# Fitting a nanobody to a DUF1934 protein

The surface this nanobody covers is mostly β-strand, rich in methionine and other hydrophobic residues, and bordered by loops bearing glutamates and a phenylalanine. It belongs to a DUF1934 domain-containing protein from Erysipelotrichaceae.

Target sequence: MKRHVQLIELASNKKTFDKEAEVHAVGKAGLEIIMENPEAAGREIWKIFEDSALIDSLYENSIRMIIRKGHPLRMLIRTEFGDMEMEADLIRYECIHQNHQTRAILEYSIPESDEIIGFELKIL

Starting nanobody: QLQLVESGGGLVQAGGSLRLSCTASGSTYLMGWFRQGPGKEREFVAYIFVIGGTIYYADSVKGRFTISRDNAKNTLYLQMNSLKSEDTAVYYCAAPGYSPFNRRVWGKGTRVTVSS

The predicted pose of the binder on its target:
Amino acid sequence: MKRHVQLIELASNKKTFDKEAEVHAVGKAGLEIIMENPEAAGREIWKIFEDSALIDSLYENSIRMIIRKGHPLRMLIRTEFGDMEMEADLIRYECIHQNHQTRAILEYSIPESDEIIGFELKIL
Amino acid sequence: QLQLVESGGGLVQAGGSLRLSCTASGSTYLMGWFRQGPGKEREFVAYIFVIGGTIYYADSVKGRFTISRDNAKNTLYLQMNSLKSEDTAVYYCAAPGYSPFNRRVWGKGTRVTVSS
């Protein structure tokens, strides 16, 4: 079913997505969110659970992020010139359901970089 | 947000050389050069993987162009030798990010003109 979804970049407070998206139940307590990007041939598919998540960013290159609380964030990267796998430092993952709304928070850092990348997903 | 700034373009005679630079202000796993000649579509020139350093060139520049990177400065280079008039183009640096919705980011470009 379609629900209003916001994706907010934490460092800038920019809304990178703020419109209707397909939201589906997955398993007992998981949600799948499909965010289409009409400006580029690509989409985001987020599967979020209480202590884990699977995020597919499907564009010219694709990145699959495998998130488990207490573990390094795994990234599987596919490009037209080859594939690679790497780990990032998972700083924070939370998934909170309250008042028929859902908030998911993800923060991570790239090895050998001071950069922290963070996002908040809201399902309203 | 990942930003890319190119420099080093200019006018050069056929057979000459130029070195382009591109500095990135963020993390990426892949950096590359594309170019767009007059009346043409943007085309791939060269890529380098940030991790592992694997390099790939378009056939039209192989043996003449060399891509490299300075990790400490987060700077990509393109050494262009034996330049031909067909190499005349605006050269763009491109890189993807690690963020959701973070597509390939493009610099503003630097113009290279190869005269006969």

Residues are numbered sequentially along each chain, not by an antibody scheme. All structures and binding outcomes here are computed predictions, with no measurements behind them. Each trial mutates the parent, the best binder so far, and only an improvement replaces it.

## The framework and binding loops

Trial 1 makes Y56M, replacing a tyrosine that rests against target F81. Swapped into the parent, the mutation leaves predicted binding about the same. Methionine also touches F81, suggesting that this contact does not require a ring. The parent keeps Y56.

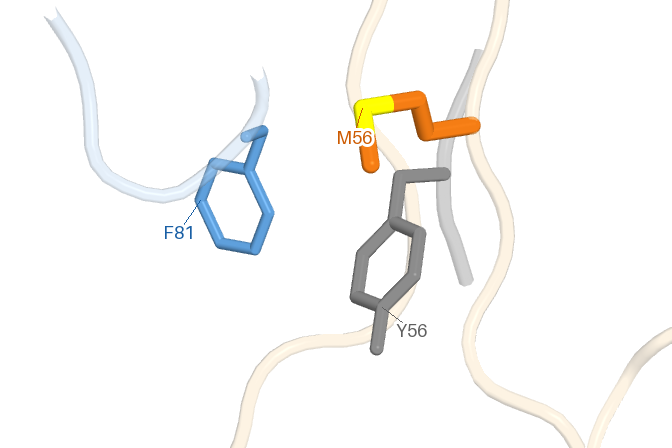
Y56M beside target F81, with the old side chain gray, the new one orange and the target blue. In every panel, a dashed line is a polar contact in that particular model; the text follows the consensus of the predictions, so the two can differ.

Trial 2 combines L30M and R103I. The leucine touches target T79, and the arginine target A40 and Y59. Introducing the pair increases predicted affinity, and both mutations carry forward. M30 reaches target F81 as well as T79, while I103 keeps the arginine's partners. Better nonpolar packing may be responsible, but neither mutation is tested alone.

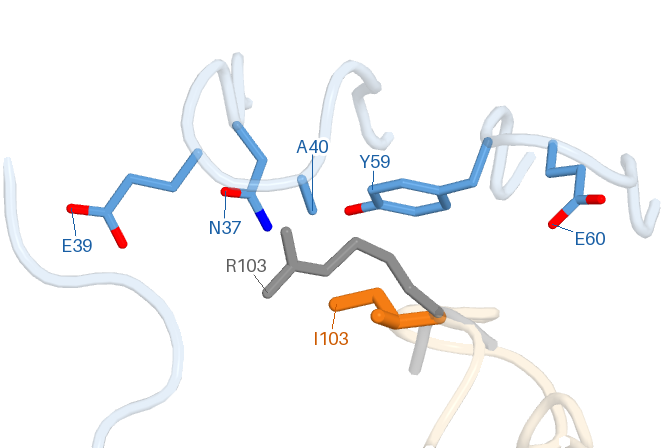
R103I among target N37, A40, Y59 and E60.

Trial 3 makes P100A and N102I in CDR3, the third binding loop. The proline lies against target W46 and F119; the asparagine touches target I63 and hydrogen-bonds to S57 and N61. The binding prediction is a large loss. The variant cannot be placed reliably on the target. Losing proline's rigidity, asparagine's polar side chain or both may unsettle the loop.

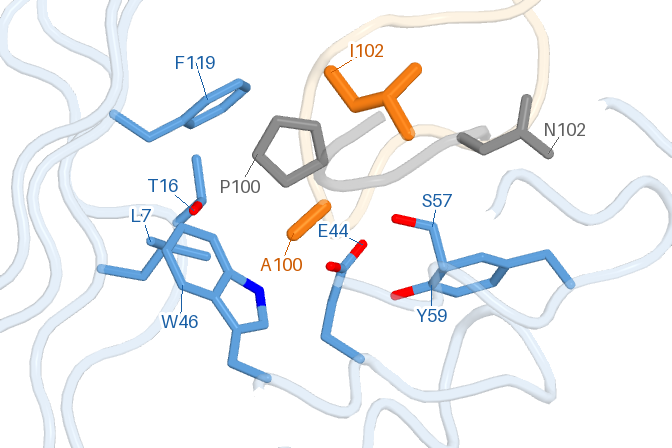
P100A and N102I near target W46, S57, Y59 and F119.

Trial 4 makes F49S, removing a ring that contacts target F81 and M84. In short, predicted binding is far worse. Serine retains M84 but loses F81, and binder S27 and Y29 also give up contacts. A small polar group probably cannot cover this hydrophobic patch.

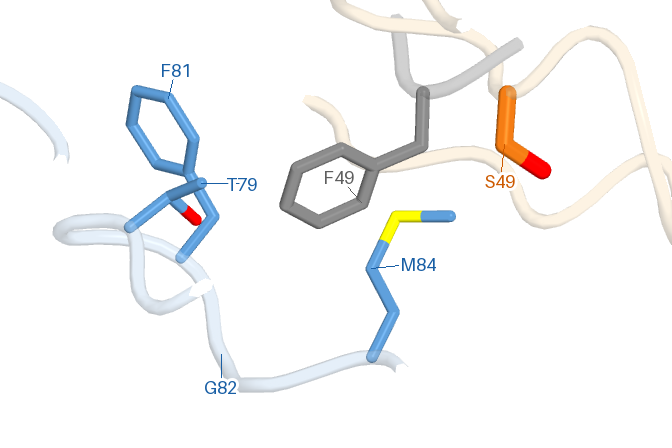
F49S beside target T79, F81, G82 and M84.

## Around the first binding loop

Trial 5 makes Y29N. The tyrosine hydrogen-bonds to target N61 and lies against I63, I77 and M84. Placed in the parent, the mutation makes little difference to predicted binding and is not kept. Asparagine touches only M84, but the binder shifts, bringing its M30 to target M84 and its Y98 to target I77. These contacts may offset the losses.

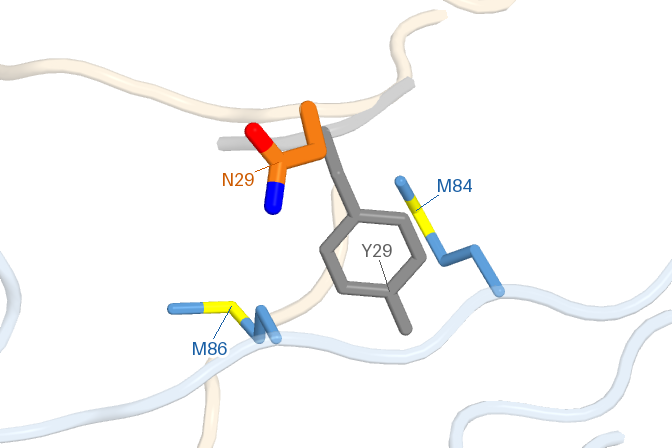
Y29N near target M84 and M86, with the old binder laid onto the new pose.

Trial 6 pairs Y29R, at the same tyrosine, with F101A. The phenylalanine touches target L7, T16, F17 and E44, and its backbone bonds to E44 and S57. Introducing both sharply decreases predicted affinity. No dependable model of the complex emerges, so the burden of a new charge at 29 cannot be separated from the loss of bulk at 101.

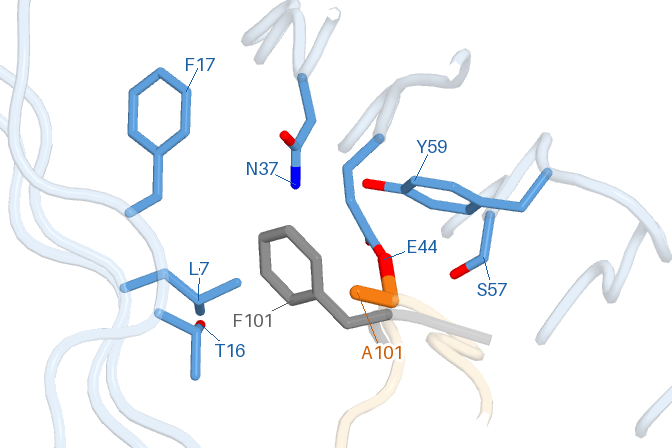
F101A among target L7, T16, F17 and E44.

Trial 7 makes S27K and M30W. The serine touches target I110 and hydrogen-bonds to S113 and E115; the methionine meets target T79 and F81. The computed verdict is a loss. K27 contacts S113 without those hydrogen bonds, and W30 trades F81 for target N61. Either larger side chain may fit its site less well.

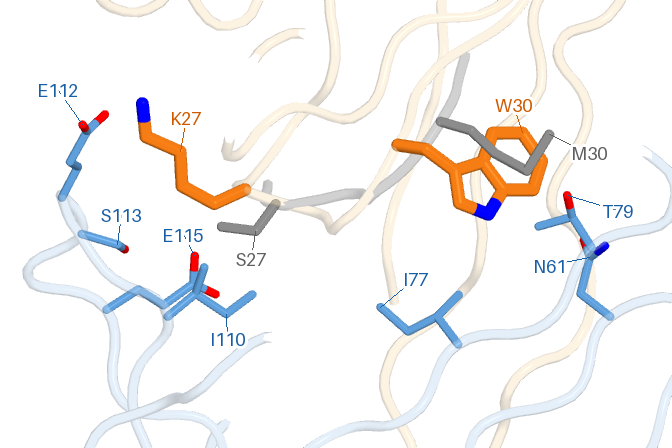
S27K and M30W near target N61, T79, S113 and E115.

## The third binding loop and the periphery

Trial 8 makes F101R, replacing the ring that lies against target L7, T16, F17 and E44. In a word, predicted binding is better, and the variant becomes the parent. Arginine leaves those partners to form salt bridges with target E9 and E115. Pairing with nearby acids appears to be worth more here than the ring's packing.

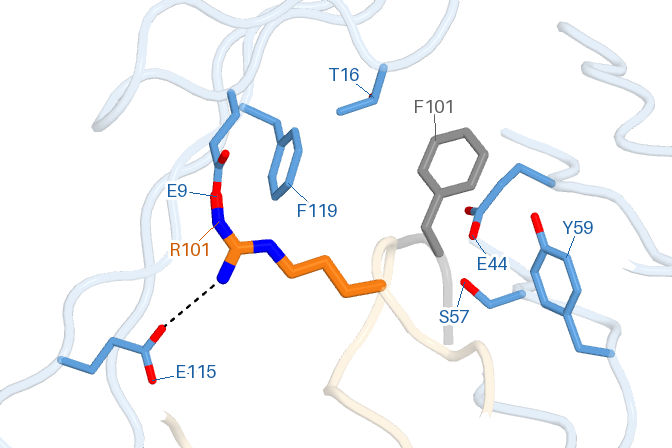
F101R among target E9, E44, E115 and F119.

Trial 9 combines S99W and P100S. The serine touches target M65 and hydrogen-bonds to S57 and, through the backbone, Y108; the proline contacts target L7 and F119. Swapped into the parent, the pair severely impairs modelled binding. W99 instead meets target E9 and F119, while S100 loses L7 and bonds to target T16. Added bulk or added flexibility may seat the loop less favorably.

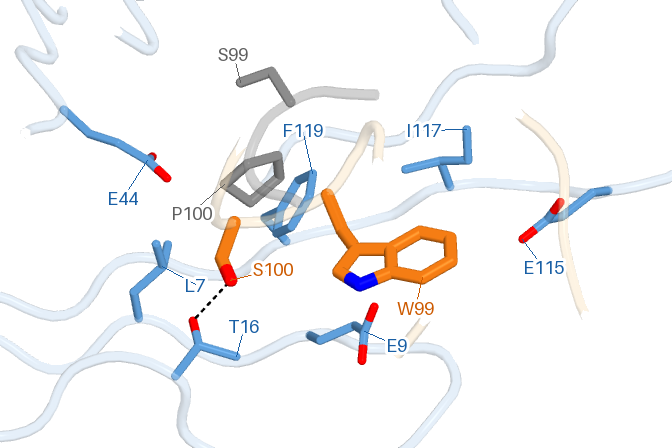
S99W and P100S near target L7, E9, T16 and F119.

Trial 10 makes G52D at a glycine with no persistent target contact. Introducing aspartate decreases predicted affinity. It finds no lasting partner either, though binder S99 loses target S57 and M65. The local contacts do not explain the result.

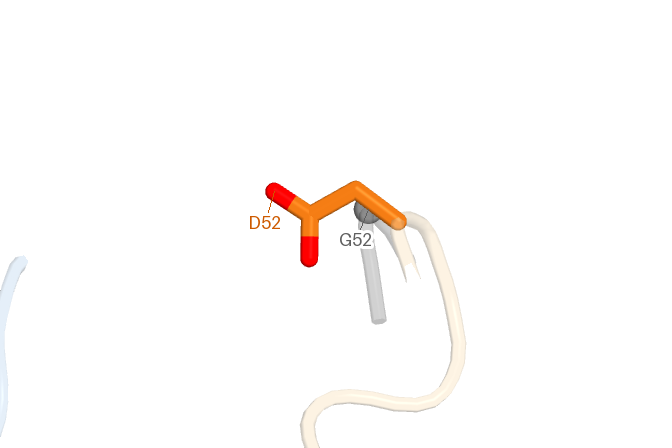
G52D, with no target residue close enough to draw.

Trial 11 makes I55T and I103Y. The first isoleucine has no consistent partner; the second rests on target A40 and Y59. The binding prediction is a gain, and both mutations enter the parent. T55 remains unengaged, Y103 keeps A40 and Y59, and binder P100 gains target E44 and W46. An aromatic ring may suit the surface beside Y59, although a contribution from T55 cannot be excluded.

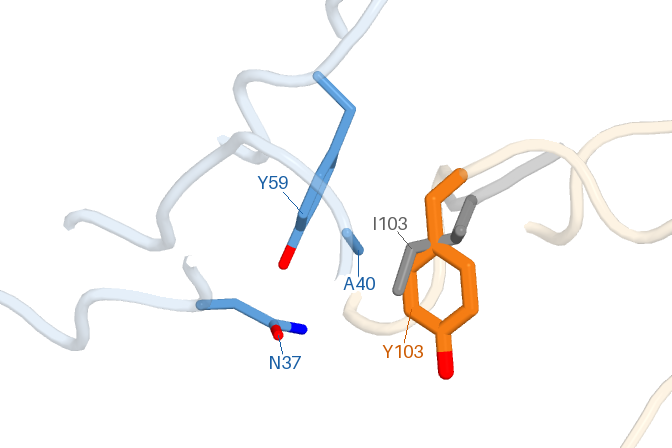
I103Y beside target N37, A40 and Y59.

Trial 12 pairs P96Y with R101F. The proline only grazes target N61, while the arginine now forms a salt bridge with target E9 and touches F119. Put simply, predicted binding is worse. Y96 settles against N61, and F101 contacts target L7, F17, M35, N37 and E44. Losing the salt bridge is a likely cost, consistent with trial 8, but Y96 may also matter.

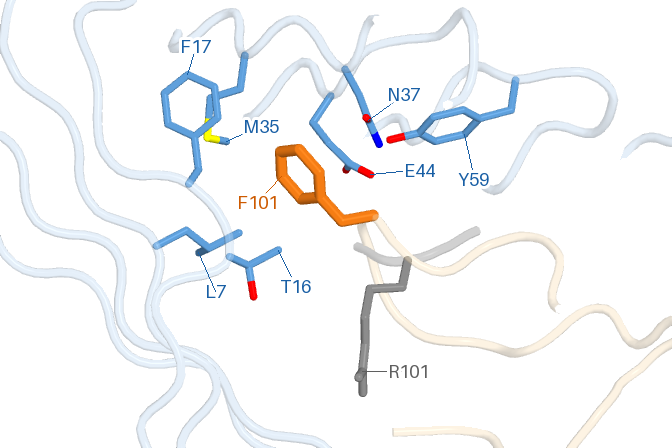
R101F among target L7, F17, M35, N37 and E44.

## The target's strands and bordering loops

Trial 13 makes S27V and S99N. Binder S27 hydrogen-bonds to target S113 and E115; binder S99 bonds to target S57 and Y108 and touches M65. Placed in the parent, the pair greatly weakens predicted binding. The model settles on no trustworthy arrangement. Valine lacks a hydroxyl and asparagine needs more room than serine, so either could disturb these bonds.

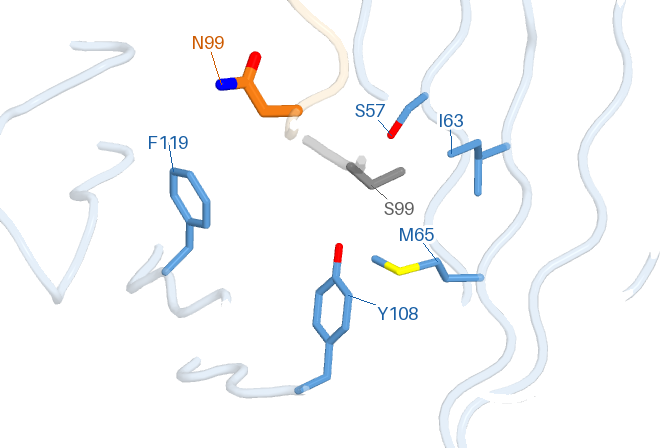
S99N near target S57, M65 and Y108, with the variant laid onto the earlier design's pose.

Trial 14 combines S99F, at that same serine, with R104F, at an arginine paired with target E60. Introducing both greatly decreases predicted affinity. F99 keeps the backbone bond to target Y108 and contacts E44, W46, I55, S57 and M65, but no longer hydrogen-bonds to S57. F104 touches E60 without a salt bridge. The extra packing apparently fails to repay the lost polar interactions.

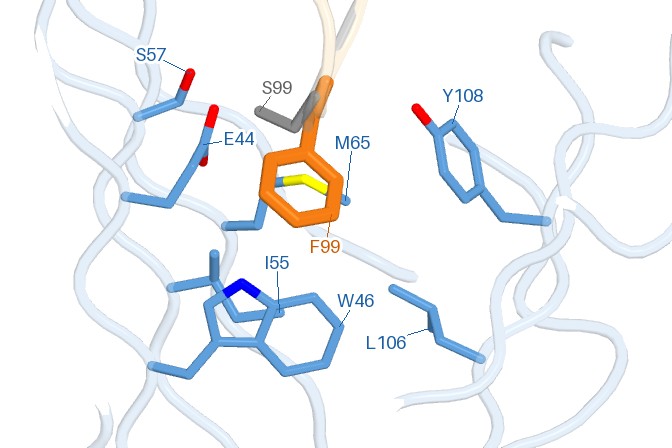
S99F among target W46, S57, M65 and Y108.

Trial 15 makes R101F and Y103S. The arginine engages target E9 and F119, and the tyrosine covers target A40 and Y59. The computed verdict is a large loss. F101 returns to the patch around target L7 and F17, while S103 keeps only Y59. The drop exceeds that of trial 12, suggesting that shrinking residue 103 adds to the cost of removing the arginine.

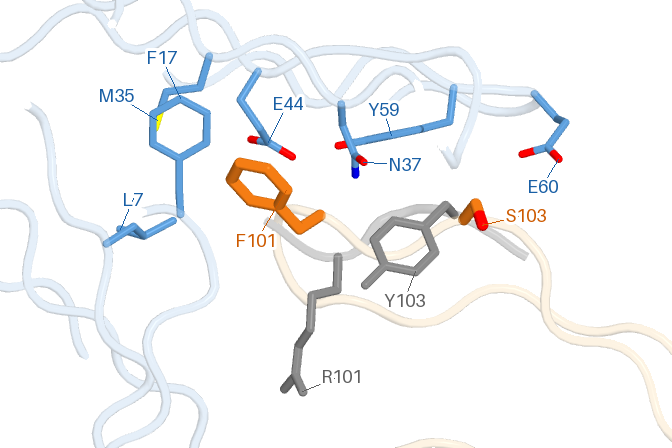
R101F and Y103S near target L7, F17, E44 and Y59.

Trial 16 tries F49S in the current parent, where the ring touches target T79, F81 and M84. In short, predicted binding is far worse. This time the binder has no reliable placement. Together with trial 4, this suggests that the ring remains an anchor despite the changes in CDR3.

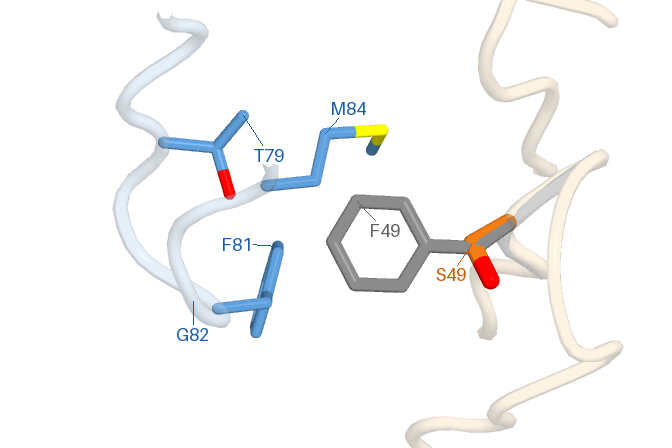
F49S near target T79, F81 and M84, with the variant laid onto the earlier design's pose.

## The whole interface

The best design comes from trial 11 and carries L30M, I55T, F101R and R103Y relative to the start. It is predicted to bind far better than the starting nanobody, and its interface is modelled with confidence.

Final nanobody: QLQLVESGGGLVQAGGSLRLSCTASGSTYMMGWFRQGPGKEREFVAYIFVIGGTTYYADSVKGRFTISRDNAKNTLYLQMNSLKSEDTAVYYCAAPGYSPRNYRVWGKGTRVTVSS

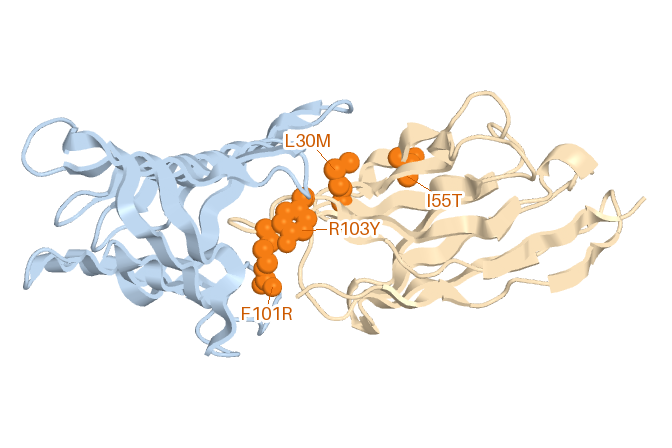
The final complex, with the target pale blue, the binder pale orange and side chains that differ from the start as orange spheres.

The predictions favor hydrophobic cover for target T79, F81 and M84. Binder F49 has the clearest support, with M30, F44, Y47 and Y56 around it, while binder Y98 covers target M75, M86 and I110. Methionine at binder position 56 and asparagine at 29 are tolerated.

In CDR3, they favor arginine at 101 facing target E9. On evidence from paired mutations, they also favor a small hydroxyl-bearing residue at 99, proline at 100, asparagine at 102, a large uncharged side chain such as tyrosine at 103, and arginine at 104 facing target E60. The same kind of evidence supports binder S27 beside target S113 and E115.

The changes to avoid in the binder, by these predictions, are replacing the rings at 49 or 103 with serine, enlarging the serines at 27 or 99, removing the positive charges at 101 or 104, and placing aspartate at 52.